A nanobody against a UPF0175 family protein

The starting design is a nanobody modeled against a largely helical site on a UPF0175 family protein from Verrucomicrobiaceae. Every complex here is computed, and every binding outcome is a prediction rather than a measurement. Residues are numbered sequentially along each chain, not by an antibody scheme.

Target: MILTLPDIPDLPAADLRLELACGLYASRKLARGRAADVAGIDENQFEKELQSRGITNGYSTDDLDADLAALNELLAR

Starting binder: DVQLVESGGGLVQPGGSLRLSCAASESISSFHLMAWYRQGPGEQRELVAVITSGGSTNYADSVKGRFTISRDNAKNMVYLLMSNLRPEDTAVYYCNRLFGGPWGQGTQVTVSS

A model of the two together, with the target as the first chain:
């Protein structure tokens, strides 16, 4: 999977990758290990980030795709 | 588990203003992207505003200049100030983290003369 991430001036790319990685895991697109690779952190650290966010059911692959498209559209202007 | 509860919706005349509130049950200071979405009748949920942990904001073209997103990390609150409301703004409004998190029940905003 190749993801094009927008540049957000006051948000480091690593922080954006972490939020996206949480979404990829929550939507079941990626297993925990692969999602941690996207975030660029080890699996134990990623598990702590998931815990702090209360990752549960209710976020779908359609939600993820819509969020990515909408974020890119917002930032293109 | 983090819960987000939206409030502040209501019936308002065109040109009016409302402030929506989003109360989080736990700290949101580490959530790098918080957002407001809306879903109108028969429509898909759309992203209307995003705020970063650093305070930068971005808006959909349909609301730019009229809506202001803000956050208060100390109070675990996210706000959406809506001005110059139009009938097209009628929707259920939802607060969430971008890229995840559970959806709340939302708060209904109805703009009608």
């Amino acid at each position: 999977m190749i993801l094009t991430l927008p540049d957000i001036p006051d948000l480091p790319a690593a922080d954006l990758r972490l939020e996206l990685a949480c979404g990829l895991y929550a939507s079941r697109k990626l297993a925990r290990g692969r999602a941690a690779d996207v975030a660029g952190i080890d699996e134990n650290q990623f598990e702590k980030e998931l815990q702090s966010r209360g990752i549960t059911n209710g976020y779908s692959t359609d939600d993820l795709d819509a969020d990515l498209a909408a974020l890119n559209e917002l930032l293109a202007r | 588990d983090v819960q987000l509860v939206e409030s502040g919706g209501g019936l308002v005349q065109p040109g009016g203003s409302l402030r929506l509130s989003c109360a989080a049950s736990e700290s949101i200071s580490s959530f790098h992207l918080m957002a407001w979405y809306r879903q109108g009748p028969g429509e898909q949920r759309e992203l209307v505003a995003v705020i970063t942990s650093g305070g930068s904001t971005n808006y959909a073209d349909s609301v730019k200049g009229r809506f202001t997103i803000s956050r208060d990390n100390a109070k675990n609150m996210v706000y959406l100030l809506m001005s110059n409301l139009r009938p097209e703004d009628t929707a259920v409004y939802y607060c969430n983290r971008l890229f995840g998190g559970p959806w709340g029940q939302g708060t209904q905003v109805t703009v009608s003369s």

The binder's CDR3 sets Leu98 and Phe99 against the target's helices, with Arg97 beside the target's like-charged Arg53. CDR1 lies over the target's Leu11, Asp15 and Glu19, while CDR2 reaches its Asp10, Leu74 and Leu75. In the framework, Tyr37 hydrogen-bonds to target Asp67, and Arg45 forms a salt bridge with target Asp63. Each variant mutates the running best binder, initially this one, and is compared with it.

We begin with Y59S+F99V. The binder's Tyr59 grazes target Leu74, while Phe99 packs against target Glu19, Leu20, Leu64, Asp67, Leu68 and Leu71. The predicted affinity conferred by the pair trails the starting design's by far. No reliable pose emerges, perhaps because valine is too small for this leucine-rich pocket.

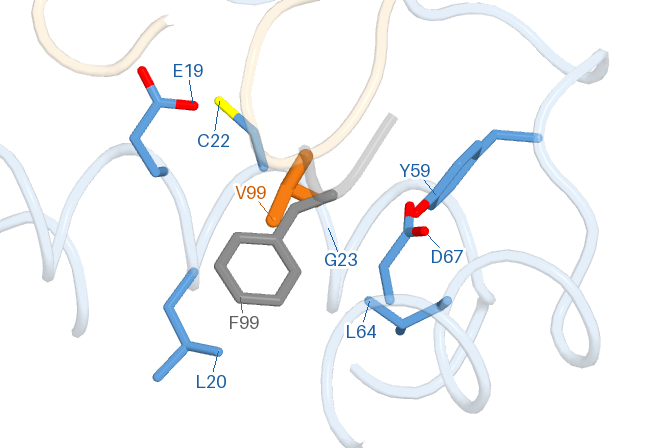
F99V near target Leu20, Leu64 and Asp67, with the old side chain gray, the new one orange and target residues blue. Throughout, dashed lines are the polar contacts of just the one model drawn; only those that persist from model to model count as bonds in the text.

In H32Q+Y59N+L98P, His32 starts against target Leu11, Asp15 and Glu19, and Leu98 against target Asp67 and Leu71, with Tyr59 as before. Were the binder to take on all three, the expected result would be improved binding, so this becomes the running best. Gln32 hydrogen-bonds to target Asp15, Asn59 brushes target Glu73, and Pro98 keeps only the Asp67 contact. An amide suits an acidic partner, but the whole pose shifts, so credit cannot be assigned.

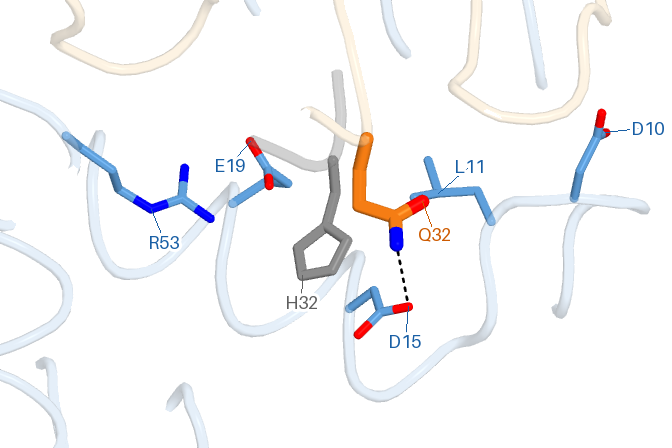
H32Q beside target Leu11, Asp15 and Glu19.

N58I+N96I replaces Asn58, now hydrogen-bonded to target Glu73, and Asn96, which skims target Asp67. Introducing them lowers predicted affinity. Ile58 packs on target Leu74, Ile96 makes no lasting contact, and the binder's Val50 loses Leu74 as the pose moves. The branched side chain at 58 may displace its neighbors.

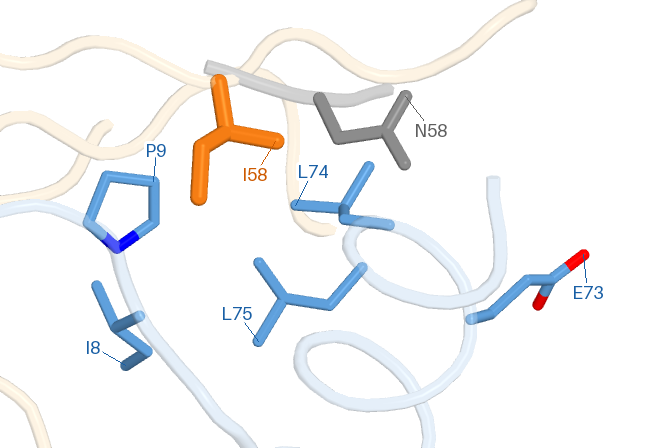
N58I beside target Glu73 and Leu74.

In P98L+G100R, Pro98 starts against target Asp67, and Gly100 shares a backbone hydrogen bond with target Thr56. The computed affinity falls far below that of the running best. Leu98 reaches target Leu71, while Arg100 forms a salt bridge with target Glu19 but approaches target Arg53. Its bulk and that repulsion may explain why the pose shifts.

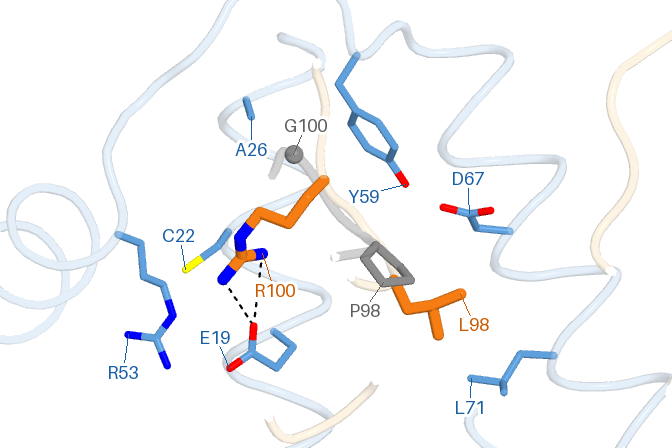
G100R and P98L among target Glu19, Arg53, Asp67 and Leu71.

L33K+P98S alters Leu33, which rests on target Leu11 and Leu71, and Pro98 again. Were the binder to adopt them, a large loss of binding would be expected. The model finds no dependable pose, plausibly because a charge is costly between two leucines.

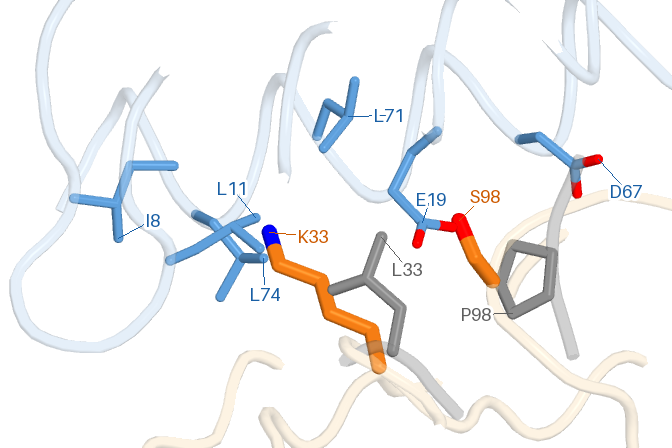
L33K and P98S, laid onto the earlier pose, near target Leu11, Asp67 and Leu71.

Q32R+N58Y+P102Y changes the binder's hydrogen-bonding partners for target Asp15 and Glu73, plus Pro102, lightly touching target Arg53, Gly54 and Thr56. Introducing the three reduces predicted affinity. Arg32 forms a salt bridge with target Asp15 but nears Arg53, which may offset the gain. Tyr58 packs on target Leu74 and Arg77, Tyr102 grazes Gly54, and some packing elsewhere disappears.

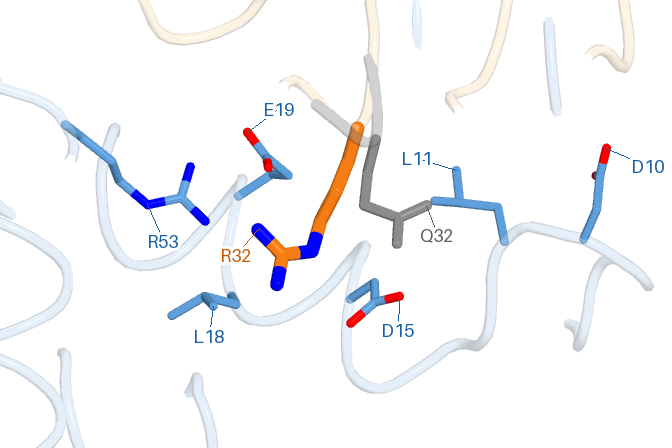
Q32R near target Asp15, Glu19 and Arg53.

F99Y+G100S acts on Phe99, whose pocket now includes target Gly23, and on Gly100, backbone-bonded to target Thr56. The modeled affinity trails the running best's by a wide margin. No pose is convincing; the pocket may not accept a hydroxyl, or the loop may need its glycine.

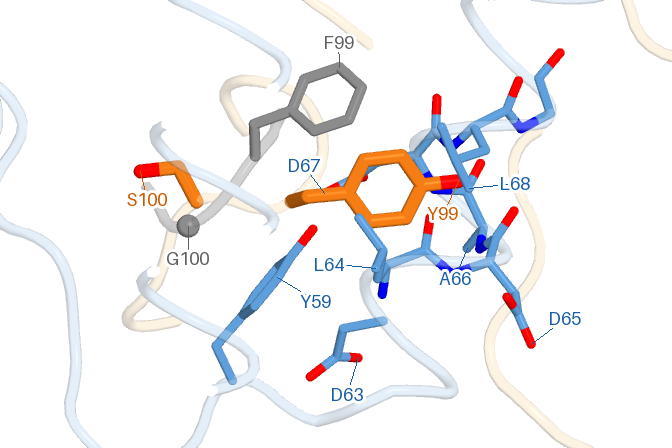
F99Y and G100S, laid onto the earlier pose, near target Tyr59, Leu64, Asp67 and Leu68.

G55S+F99L pairs Gly55, at the edge of target Asp10, with the pocket-filling Phe99. With these mutations the binder would be expected to bind far more weakly. The pose is uncertain, suggesting that leucine, though hydrophobic, may not substitute for a flat ring.

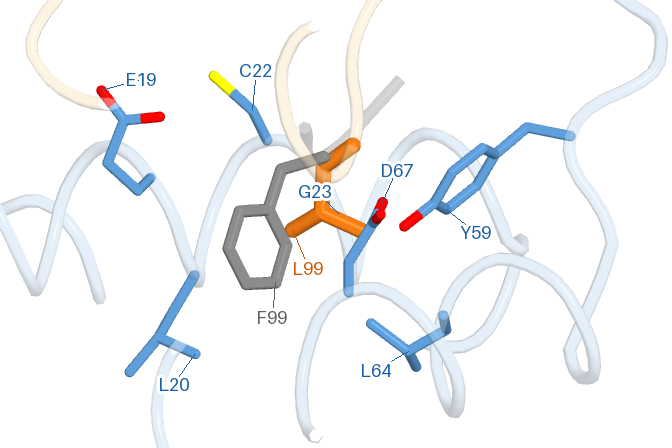
F99L, laid onto the earlier pose, near target Leu20, Gly23 and Leu64.

S53D+G54Y changes two binder residues that only brush target Asp10. Introducing them sharply lowers predicted affinity. No trustworthy pose results; the aspartates might repel, or tyrosine might strain the CDR2 turn.

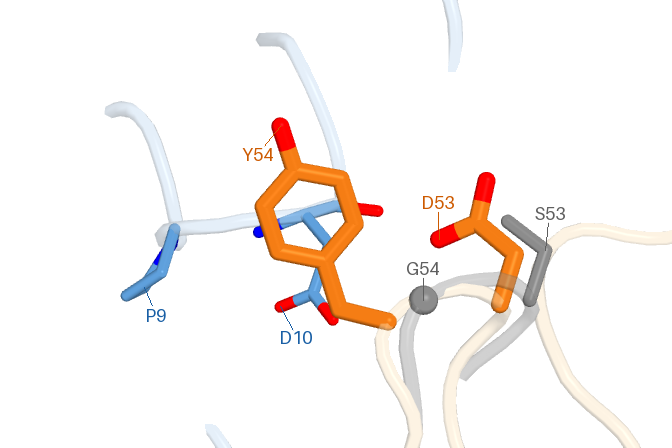
G54Y and S53D, laid onto the earlier pose, beside target Pro9 and Asp10.

S30G+N58G trims Ser30, now without steady contact, and Asn58, hydrogen-bonded to target Glu73. The predicted affinity conferred by the pair exceeds that of the running best, and both are carried forward. Gly30 makes no steady contact either, and Gly58 merely grazes target Leu74. The contacts do not explain the gain, though extra room at 58 may help.

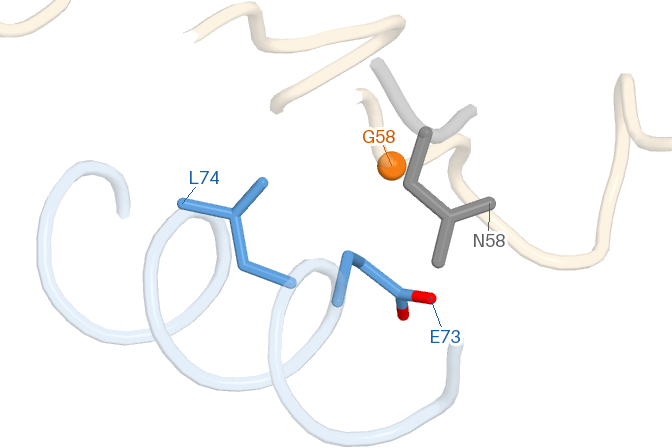
N58G beside target Glu73 and Leu74.

R97K+P98A+F99M rewrites the CDR3 stretch touching target Arg53, Asp67 and the leucine pocket. Were the binder to take these on, predicted binding would suffer greatly. No pose is reliable, and flexible methionine may be a poor stand-in for the ring.

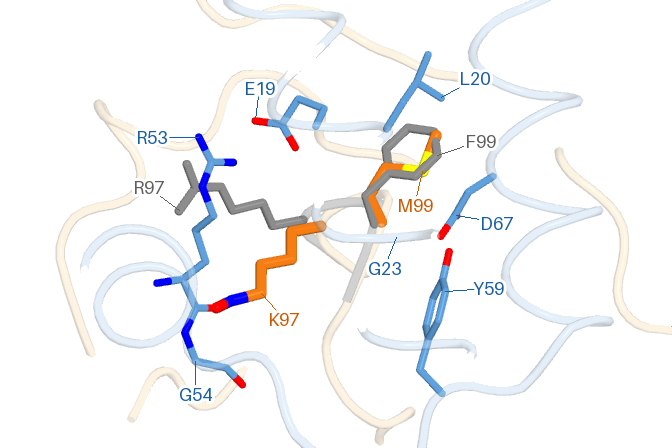
F99M and R97K near target Glu19, Leu20 and Arg53.

In G58L+P102S, Gly58 starts just touching target Leu74, and Pro102 skims target Arg53 and Gly54. Introducing the pair greatly lowers computed affinity. Yet Leu58 packs against target Ala70, Glu73, Leu74 and Arg77, and Ser102 hydrogen-bonds to the backbone of Gly54, while the binder's Leu33 loses target Glu19. Added contacts need not mean a better fit; leucine may wedge the surfaces apart.

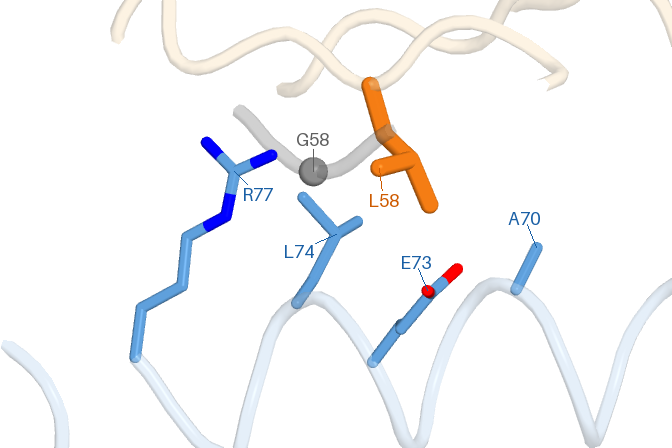
G58L among target Ala70, Glu73, Leu74 and Arg77.

G58L+G100D replaces the same Gly58 and also Gly100, now loosely bordering target Ala26, Gly54, Ile55, Tyr59 and Asp67. The expected affinity is far below the running best's. No firm pose appears, possibly because both sites are cramped and the new aspartate faces acidic neighbors.

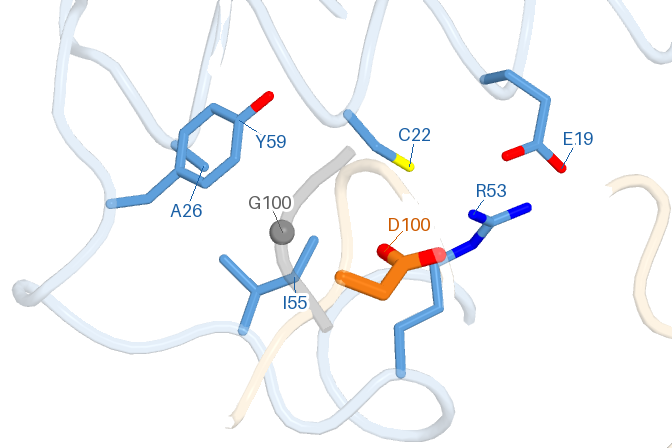
G100D, laid onto the earlier pose, near target Glu19, Ala26 and Ile55.

N59S+P98L changes Asn59, currently without steady contact, and Pro98, against target Asp67. Were the binder to take on both, the predicted result would be better binding, making this the running best. Ser59 brushes target Leu74 and Leu98 packs on Asp67, too little change to explain the gain. Both mutations' new residues appeared in earlier losses, which points to their partners there, F99V and G100R.

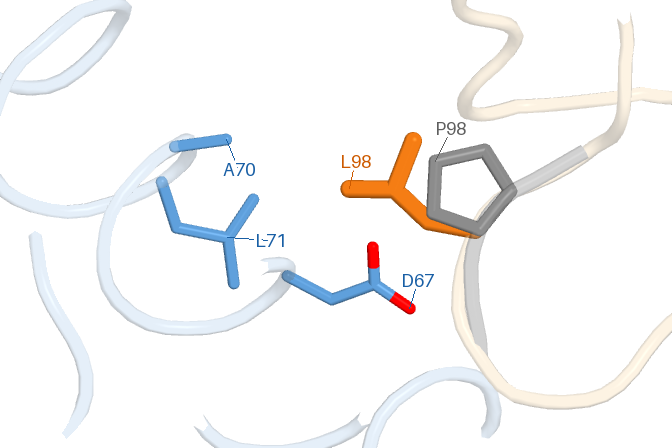
P98L beside target Asp67, Ala70 and Leu71.

G58Q+G100S replaces glycines that lightly touch target Leu74 and Leu75, and target Ala26 and the loop around Ile55, respectively. Introducing them cuts predicted affinity steeply. Gln58 packs on Leu75 and Ser100 skims target Asn57, Tyr59 and Asp67. The pose shifts and the binder's Gln32 loses its hydrogen bond, again suggesting crowding.

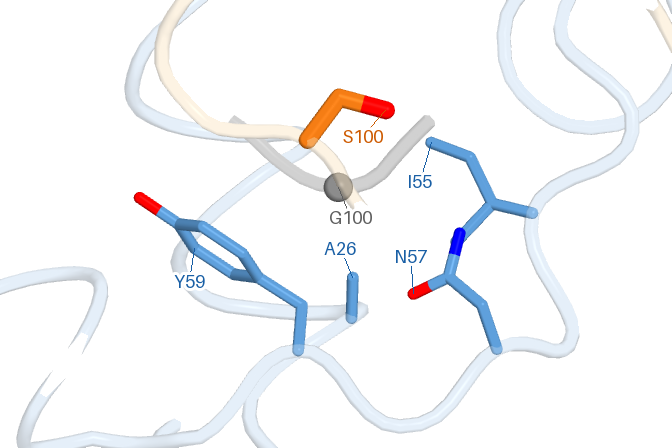
G100S near target Ala26, Ile55, Asn57 and Tyr59.

S56T+G100D alters Ser56, hydrogen-bonded to target Asp10, and Gly100 again. The computed affinity lags far behind the running best's. The pose cannot be placed with confidence; since threonine keeps the hydroxyl, Asp100 is the likelier cause.

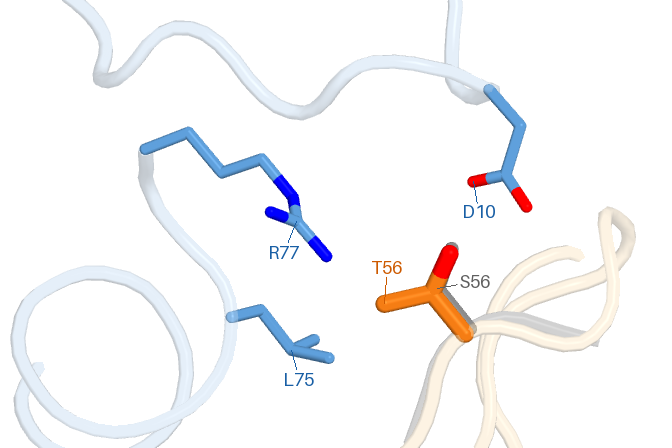
S56T, laid onto the earlier pose, near target Asp10 and Leu75.

V50Y+G58V enlarges Val50, packed on target Leu74 and Leu75, and Gly58, which grazes both. Were the binder to carry them, a large loss of binding would be predicted. Tyr50 meets target Leu71 and Leu74, and Val58 meets Leu74, but the binder's Leu33, Thr52 and Leu98 each lose a contact. The extra bulk may prop the interface open.

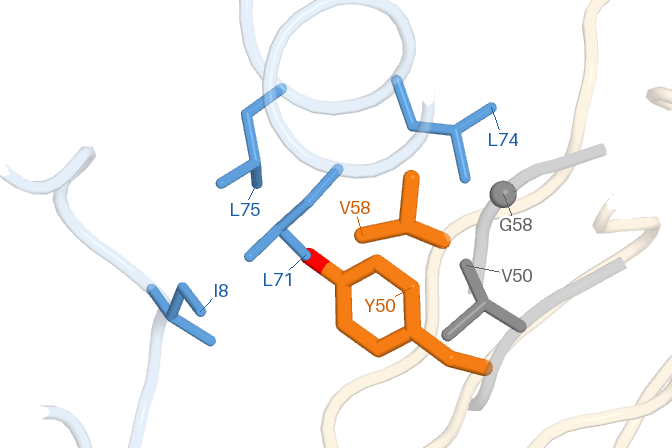
V50Y and G58V against target Leu71, Leu74 and Leu75.

S56G+R97I+F99L changes the residues facing target Asp10, Arg53 and the leucine pocket. Introducing them drops predicted affinity a long way. No credible pose remains, and any relief of charge repulsion is presumably outweighed by losing the ring or the hydroxyl.

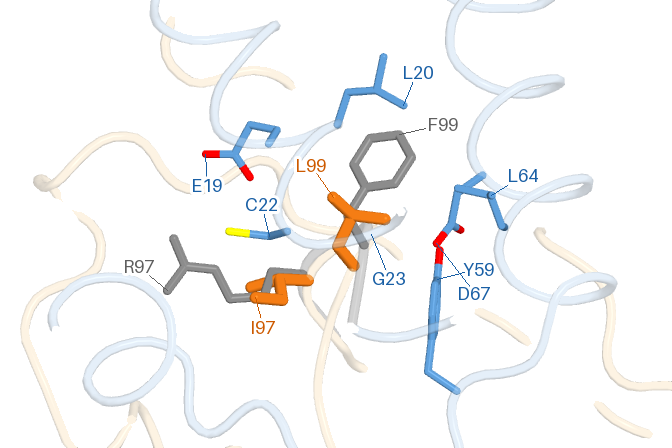
F99L and R97I, laid onto the earlier pose, near target Glu19, Leu20 and Leu64.

R97E+L98Y+F99M alters the CDR3 residues lying on target Arg53, Asp67 and the same pocket. The predicted affinity falls far short of the running best's. Glutamate could in principle pair with Arg53, but no reliable pose forms, as with every replacement of Phe99.

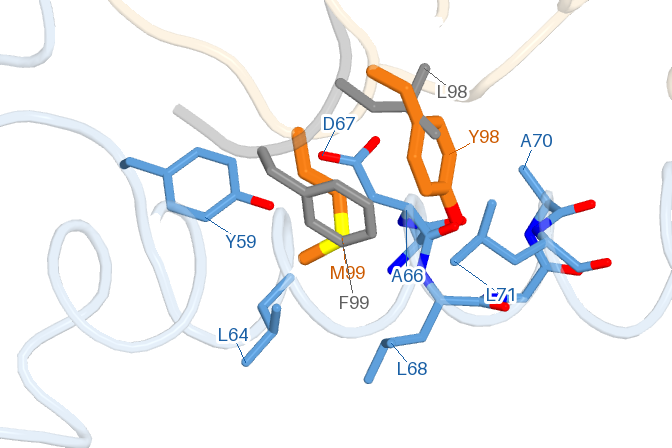
F99M and L98Y, laid onto the earlier pose, near target Leu64, Asp67 and Leu71.

The overall best design carries S30G+H32Q+N58G+Y59S, with Leu98 restored. Its interface is modeled confidently, and it is predicted to bind far better than the start.

Final binder: DVQLVESGGGLVQPGGSLRLSCAASESISGFQLMAWYRQGPGEQRELVAVITSGGSTGSADSVKGRFTISRDNAKNMVYLLMSNLRPEDTAVYYCNRLFGGPWGQGTQVTVSS

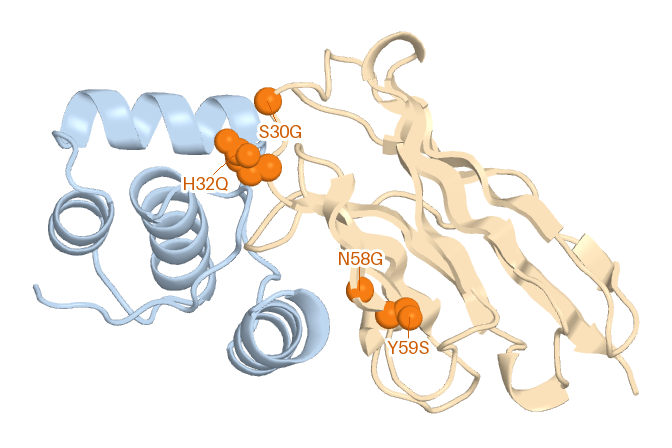
The final complex, target pale blue and binder pale orange, with side chains that differ from the start as orange spheres.

The predictions favor phenylalanine at binder position 99, in the pocket lined by target Leu20, Leu64, Leu68 and Leu71. They favor modest hydrophobic residues around it: Leu33 on target Leu11 and Leu71, Val50 on target Leu74 and Leu75, and Leu98 on target Asp67, where proline is also tolerated. The target's acids are met by polar partners, with the binder's Gln32 on Asp15, Ser56 on Asp10, Tyr37 on Asp67 and Arg45 on Asp63.

Glycine is favored at binder positions 58 and 100, apparently for room or backbone freedom. No mutation was tested alone, so these preferences are inferences. The predictions argue against replacing Phe99, adding side chains at those glycines, placing a charge at 33, or bringing more positive charge near the target's Arg53.